The target was a NUDIX hydrolase: MLMTTAKPLMILIAGPYRSGTGDHPDLLAANLRRLEEAAWPIFRAGHVPMIGEWVALPVLRGAGTDGVGDPIAQEVLYPTAQRLLQHCDAVLRLPGASTGADQDVAIARERGVPVYYDVADVPGVAA

The starting binder was a nanobody, numbered sequentially along its chain: QLQLVESGGGLVQAGGSMRLSCAASGSIADSNDGWHRQAPGKQRELVAAIIGTSTYYDDSVKGRFTISRDNTKNTVYLQMNSLKVEDTAVYYCARYDVGDDNKTYWGQGTQVTVSS

Modelled complex:
């Protein structure tokens, strides 16, 4: 059963990426992988998972930088997630300190879209 | 200021075990901490970390090393089993700040020497 009778949602997965990593590459990668772990159950529920870094990191490379420590990274990471969120139907906020993820939650609440704190609460995810 | 003090290093035979301790001057309840090591002539490399509720291990130590913490003692541990000569290095405790700078705070290091 790949399809449901309900309309697919686009769900932003928000959580720490850069925060608490010292910008060490292996820890950045580990944080991204942790965000990505929520993507599979969201997909299986018939939705589209979205992670801001999936879009923002290629944009950074186009701006000529590889480093998240570059000042321009703040000008790309946060606005990318904010723009994506305007097209998302919900937010899943994963645990951990993150100013960016807190901003995503605030925007979602302003727009009146749901915020989930456990992947099990996302509609259609197996209880 | 945050202070990190490593202890527990020394000489050990290959195949042996050793536990490193990192005493922190403040609470570690929700901190992000790790262990790095630097062998002579090499760059400091990440060994293991606790980030939020998750742990990370370098592939070279996975299954042999375990990072843990004791919040009542404000201490982070690295349990090192099945030690190899290649594990010989100065081991540094690290705190990864969640502030704007994403700074790493380092201890002074403890020598681990693995003899064949």
């Amino acid at each position: 059963m790949l399809m449901t009778t309900a309309k697919p949602l686009m769900i932003l997965i928000a959580g720490p990426y850069r925060s608490g990593t010292g910008d060490h590459p292996d820890l950045l990668a580990a944080n991204l992988r942790r965000l990505e772990e929520a993507a599979w159950p969201i997909f299986r529920a018939g939705h589209v998972p979205m992670i801001g870094e999936w879009v923002a990191l290629p944009v950074l490379r186009g701006a000529g930088t590889d480093g998240v420590g570059d000042p321009i990274a703040q000008e790309v990471l946060y606005p990318t997630a904010q723009r994506l969120l305007q097209h998302c139907d919900a937010v899943l906020r994963l645990p951990g300190a993150s100013t960016g993820a807190d901003q995503d939650v605030a925007i979602a609440r302003e727009r009146g879209v749901p915020v989930y704190y456990d992947v099990a609460d996302v509609p259609g995810v197996a209880a | 200021q945050l202070q990190l003090v490593e202890s527990g290093g020394g000489l050990v035979q290959a195949g042996g075990s050793m536990r490193l301790s990192c005493a922190a001057s403040g609470s570690i309840a929700d901190s992000n901490d790790g262990w790095h090591r630097q062998a002579p002539g090499k760059q400091r490399e990440l060994v293991a970390a606790i980030i939020g509720t998750s742990t990370y291990y370098d592939d070279s130590v996975k299954g042999r090393f375990t990072i843990s913490r004791d919040n009542t003692k404000n201490t982070v541990y690295l349990q090192m089993n099945s030690l190899k000569v290649e594990d010989t290095a100065v081991y540094y405790c690290a705190r990864y700040d969640v502030g704007d700078d994403n700074k790493t705070y380092w201890g002074q290091g403890t020598q681990v020497t693995v003899s064949s």

Every structure and binding outcome described here was computed rather than measured.

The S54Y/Y96F/D100N mutant of the binder was predicted to lose affinity relative to the starting design, which remained the incumbent. In CDR2, Y54 lay against target A30 and R34, where serine had hydrogen-bonded to R34. In CDR3, N100 only grazed the target, and F96 kept target G20, T21 and L27 but lost H24, as did binder H36, T104 and W106. Disengagement from that histidine may have contributed, although no mutation was isolated.

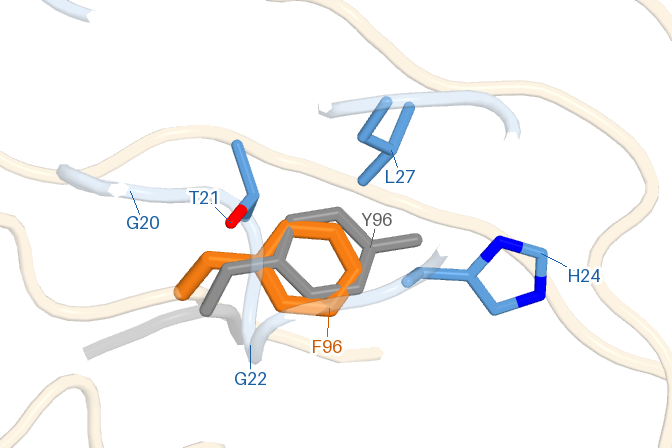
Y96F beside target G20, T21, H24 and L27, with the old side chain gray, the new one orange and target residues blue. Each close-up shows one of several predicted models, with close polar atoms joined by dashes; only those that persist from model to model count as bonds in the text.

With S54T, D97F and T104D in the sequence, predicted affinity was far lower. Binder S54 and T104 had hydrogen-bonded to target R34 and H24, respectively, while D97 had skimmed target G20. The mutant could not be placed reliably, so the fate of these contacts was unknown.

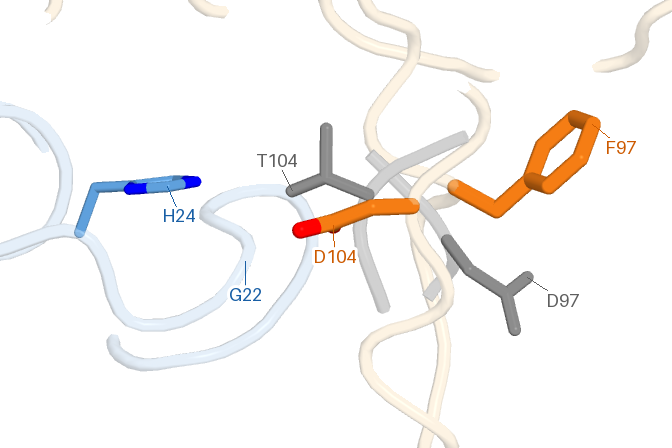
T104D and D97F near target G22 and H24.

The changes I51H, D101W and N102F made the binder's modelled hold far looser. No dependable pose emerged. Binder D101 had lacked a steady contact, but I51 had rested on target L27, and N102 had hydrogen-bonded to the backbone of target R18 and G20. A phenylalanine side chain cannot make such bonds, and histidine is a more polar partner for leucine; either could have mattered.

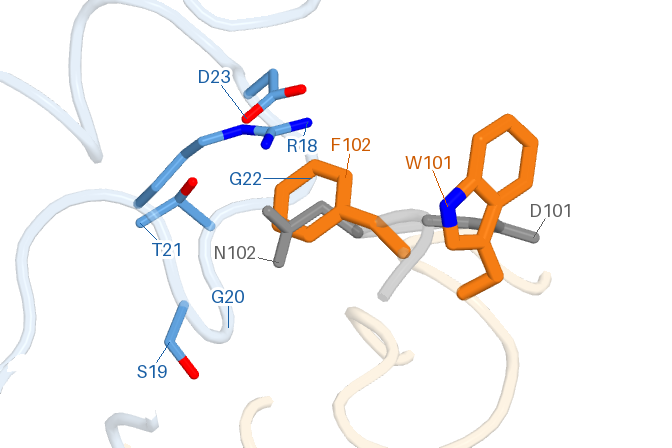
N102F and D101W, laid onto the earlier design's pose, beside target R18 through D23.

Introduced into the incumbent, T53G and D101G produced essentially no change in predicted binding and were not retained. Neither position, in CDR2 and CDR3 respectively, engaged the target steadily before or after, suggesting that both side chains were dispensable.

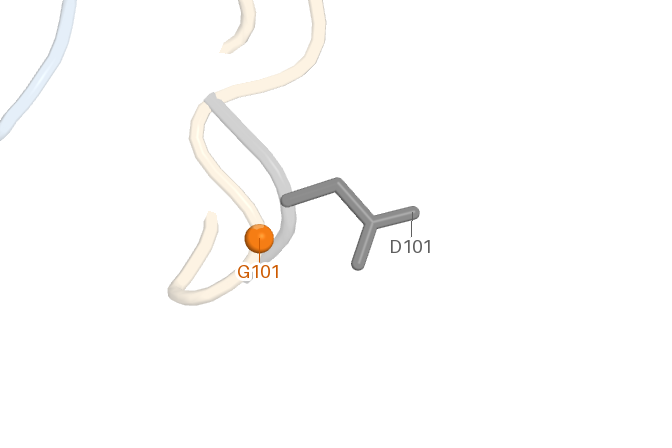
D101G, with no target residue close enough to be drawn.

The A49F/Y56N/Y96T mutant lost much of its predicted affinity. All three original residues had touched target L27, with Y56 also hydrogen-bonding to target D26 and Y96 covering target G20, T21 and H24. The new pose was uncertain, but removing two rings while enlarging the alanine plausibly disrupted the hydrophobic enclosure around the leucine.

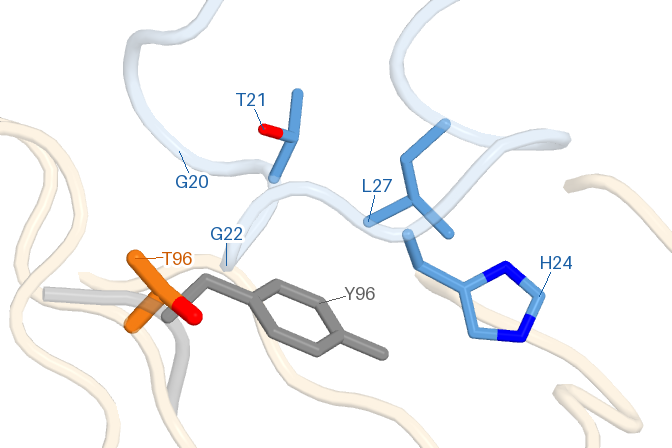
Y96T beside target G20, T21, H24 and L27.

Once I51V, D97Q and T104H were present, computed affinity was lower. The shorter V51 only brushed target L27, and H104 leaned on target G22 where threonine had bonded to H24. Binder S54 also lost its bond to target R34. New backbone hydrogen bonds from Q97 and G99 to target G20 and S19 apparently did not compensate.

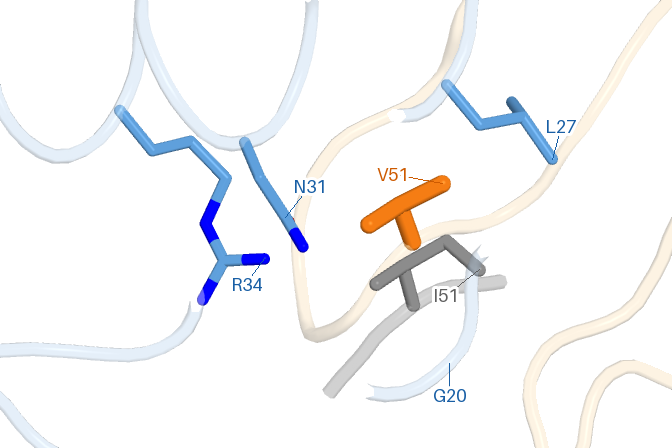
I51V among target G20, L27, N31 and R34.

The effect of N32L, D97H and N102R was a far looser predicted hold. Binder N32, in CDR1, and N102 had both hydrogen-bonded to the target backbone at G20, which D97 scarcely reached. Small amides may suit this loop better than nonpolar leucine or long arginine, although no reliable pose was available to confirm this.

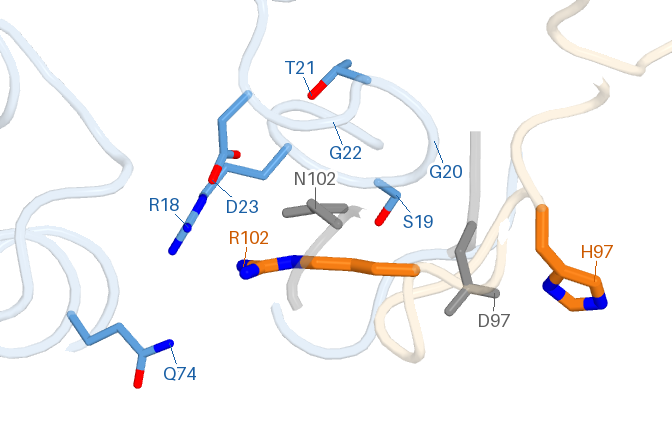
N102R and D97H with target R18 through D23 and Q74.

Added to the incumbent, G52D and D97P produced a gain in predicted binding, and both were carried forward. D52 made no steady contact, whereas P97 formed a backbone-to-backbone hydrogen bond with target G20. Binder N32, Y96 and V98 gained packing against target G20, G22 and A97, respectively, although N102 lost its bond to G20. Proline may have stiffened CDR3 in a suitable shape, since the same backbone bond had appeared with Q97 without an overall gain.

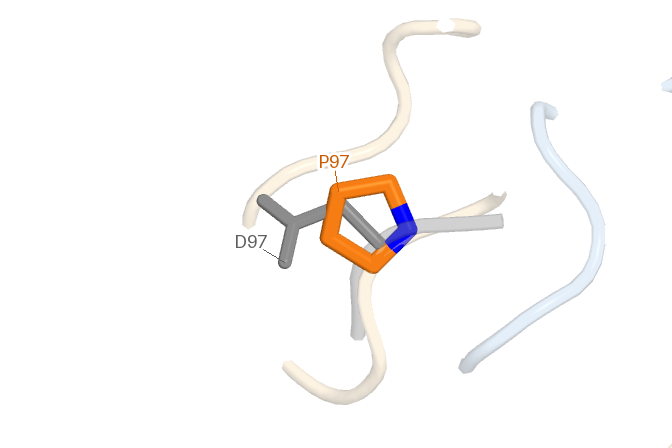
D97P, with no target residue near enough to be shown.

The T53G/V98F/T104V mutant was predicted to lose affinity against this new incumbent. Position 53 stayed out of contact, and F98 reached target G20 as well as A97. However, V104 lacked the hydroxyl needed for threonine's bond to target H24, and binder H36 and Y96 also let go of that histidine while L46 picked it up. These losses may have outweighed the added packing in this background.

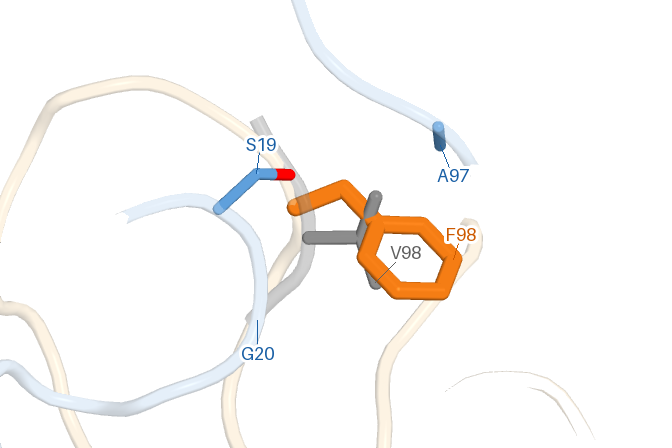
V98F beside target S19, G20 and A97.

With I51L, V98F and D101G in place, predicted affinity was higher, and this mutant became the incumbent. L51 preserved the contact with target L27, F98 again spanned target G20 and A97, and G101 lightly touched the target. Binder D52 now lay against target G96 and hydrogen-bonded to the A97 backbone, while D100 exchanged a bond to target T99 for a backbone bond to R18. Fuller engagement of both target loops probably helped, though no single mutation could be credited.

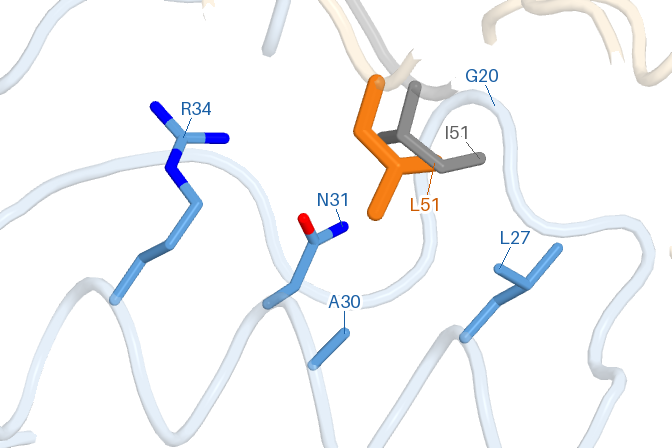
I51L among target L27, A30, N31 and R34.

The changes N32Y, L51S and D100K left the modelled hold far looser. The replaced residues had engaged target G20, L27 and R18, respectively, and the mutant had no trustworthy pose. Possible causes included crowding of the loop by tyrosine, loss of hydrophobic cover with serine, and repulsion between lysine and the target arginine.

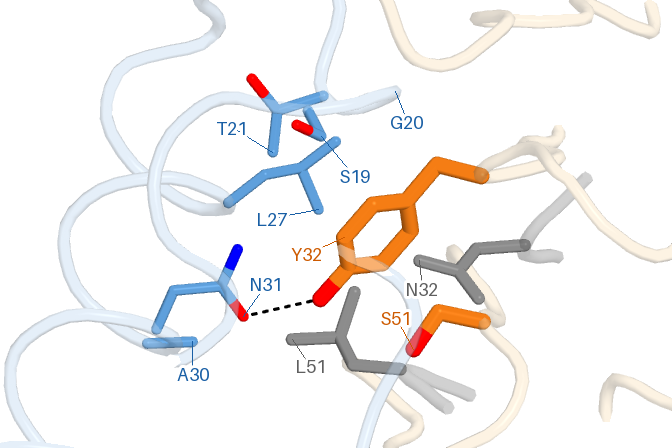
N32Y and L51S near target S19, G20, L27 and N31.

Introduced together, L51Y, D52N and G99D produced a large loss in predicted binding. The pose shifted, with Y51 leaving target L27 to hydrogen-bond to the G96 backbone. N52 no longer held target G96 and A97, D99 lost the backbone bond to target S19, and P97 lost its bond to target G20. New contacts, including F98 against target P16 and S19, were apparently poor substitutes.

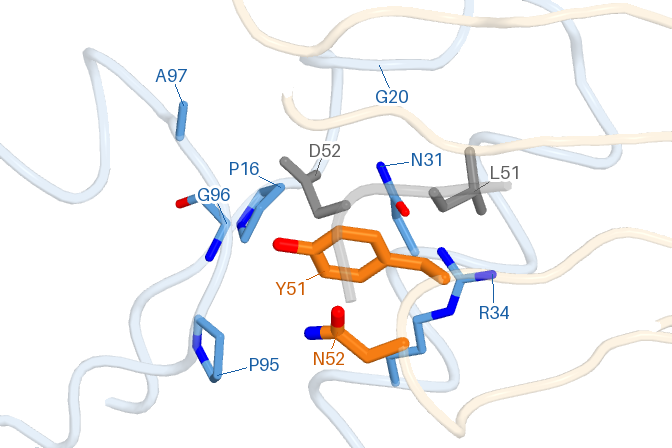
L51Y and D52N near target R34, P95, G96 and A97.

The T53G/S54Y/T104V mutant gained predicted affinity and replaced the incumbent. Y54 lay against target R34, which serine had by then only grazed, while G53 made no steady contact. V104 again gave up the bond to target H24, and binder L46 took over from H36 and Y96 there. An aromatic ring is a good partner for arginine and may have offset that loss. Each of these mutations had appeared in a mutant that fell short, so their value probably depended on the surrounding sequence.

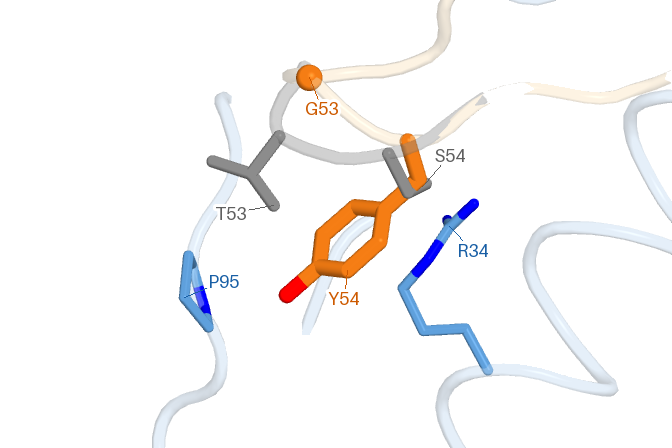
S54Y and T53G beside target R34 and P95.

Once N32L, G99Y and D100L were in the sequence, expected affinity was far lower. The binder adopted a different pose, in which L32 touched target G20 without hydrogen-bonding, Y99 lacked the backbone bond to target S19, and L100 had left target R18. This suggested that larger or more hydrophobic side chains could not replace the polar fit to this loop.

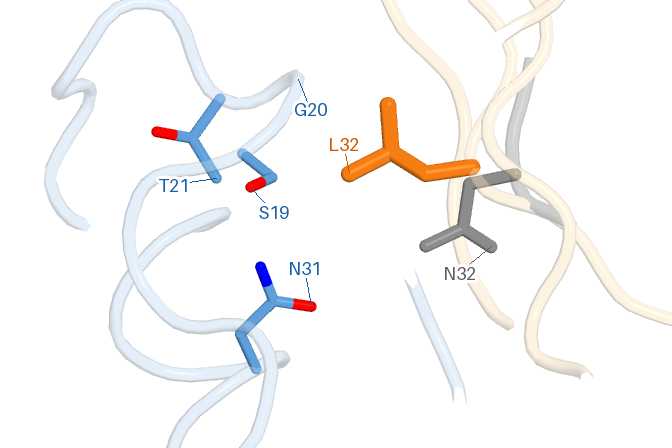
N32L, with the old binder laid onto the new pose, beside target S19, G20, T21 and N31.

The effect of Y96S and F98T was a much looser computed hold. T98 still met target A97, but S96 retained only target G20, losing T21 and L27. The contacts pointed to position 96, where serine seemed too short to bridge the target's loop and helix, although removal of the F98 ring may also have counted.

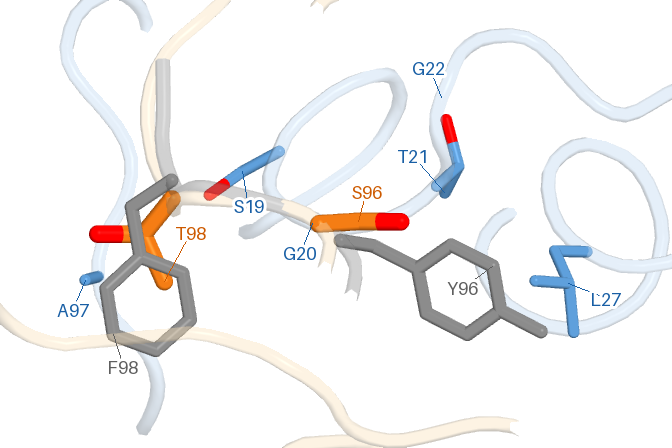
Y96S and F98T with target G20, T21, L27 and A97.

Placed in the incumbent, L51G, Y56H and G99A produced a large drop in predicted binding. G51 no longer reached target L27, and H56 kept that leucine but lost target D26. A99 lost the bond to target S19, while binder D52 released target G96 and A97 and P97 lost its bond to target G20. As with aspartate and tyrosine at position 99, the result was consistent with a need for glycine's small size or backbone freedom.

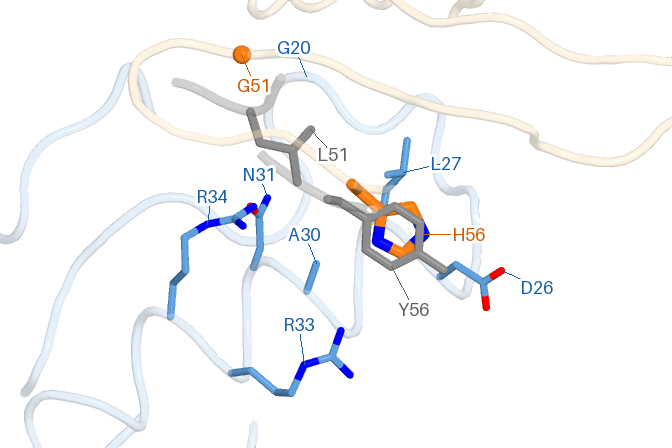
Y56H and L51G near target D26, L27, A30 and R34.

The N32S/L51Y/Y56I mutant was predicted to lose affinity heavily. S32 preserved the hydrogen bond and packing at target G20, but Y51 moved to target R34 and I56 kept only target D26, so both left target L27. Binder D52 also lost target G96 and A97. Uncovering the leucine, seen in both L51Y mutants, was a likely contributor.

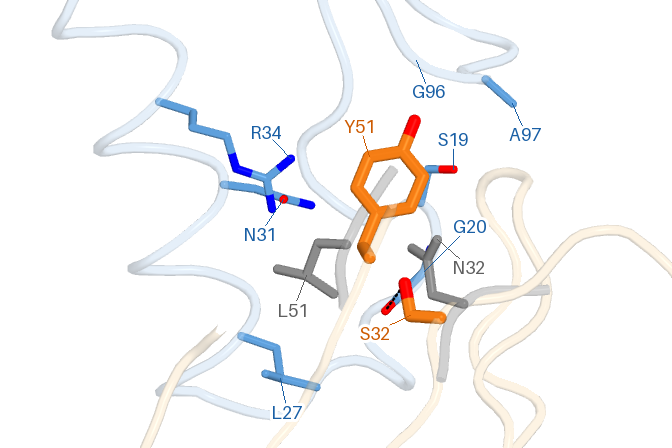
L51Y and N32S among target G20, L27, R34, G96 and A97.

The best design carried I51L, G52D, T53G, S54Y, D97P, V98F, D101G and T104V, and was predicted to bind far better than the starting nanobody: QLQLVESGGGLVQAGGSMRLSCAASGSIADSNDGWHRQAPGKQRELVAAILDGYTYYDDSVKGRFTISRDNTKNTVYLQMNSLKVEDTAVYYCARYPFGDGNKVYWGQGTQVTVSS

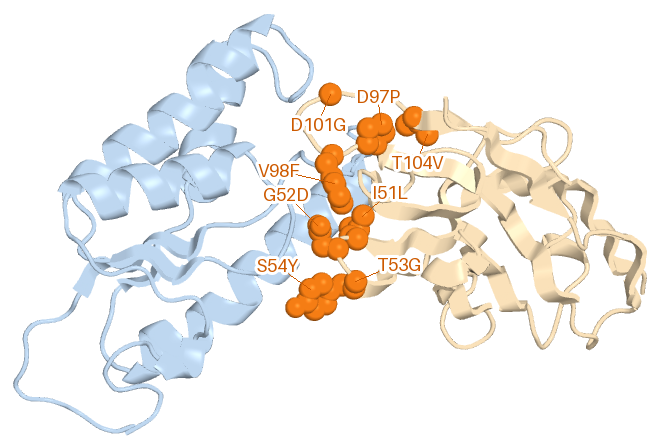
The whole final complex, with the target pale blue, the binder pale orange and side chains that differ from the start as orange spheres.

Overall, the predictions favor a binder that encloses target L27 with hydrophobic side chains, supplied here by L46, A49, a branched aliphatic residue such as leucine at 51, and tyrosines at 56 and 96. Tyrosine at 54 extends this cover along the helix to target R34. On the target loop from R18 to D23, they favor close backbone contact, through a small hydrogen-bonding residue at binder position 32, proline at 97 and glycine at 99, supported by D100 and N102. Binder D52 and F98 engage the second target loop, around G96 and A97.

The hydrogen bond to target H24 appears expendable in a suitable background, as do the binder side chains at 53 and 101. The predictions disfavor shrinking position 51 or making it polar or aromatic, replacing the tyrosines at 56 and 96, and introducing bulk at 32, 99 or 102. Because mutations were always made in groups, these preferences are best supported in combination.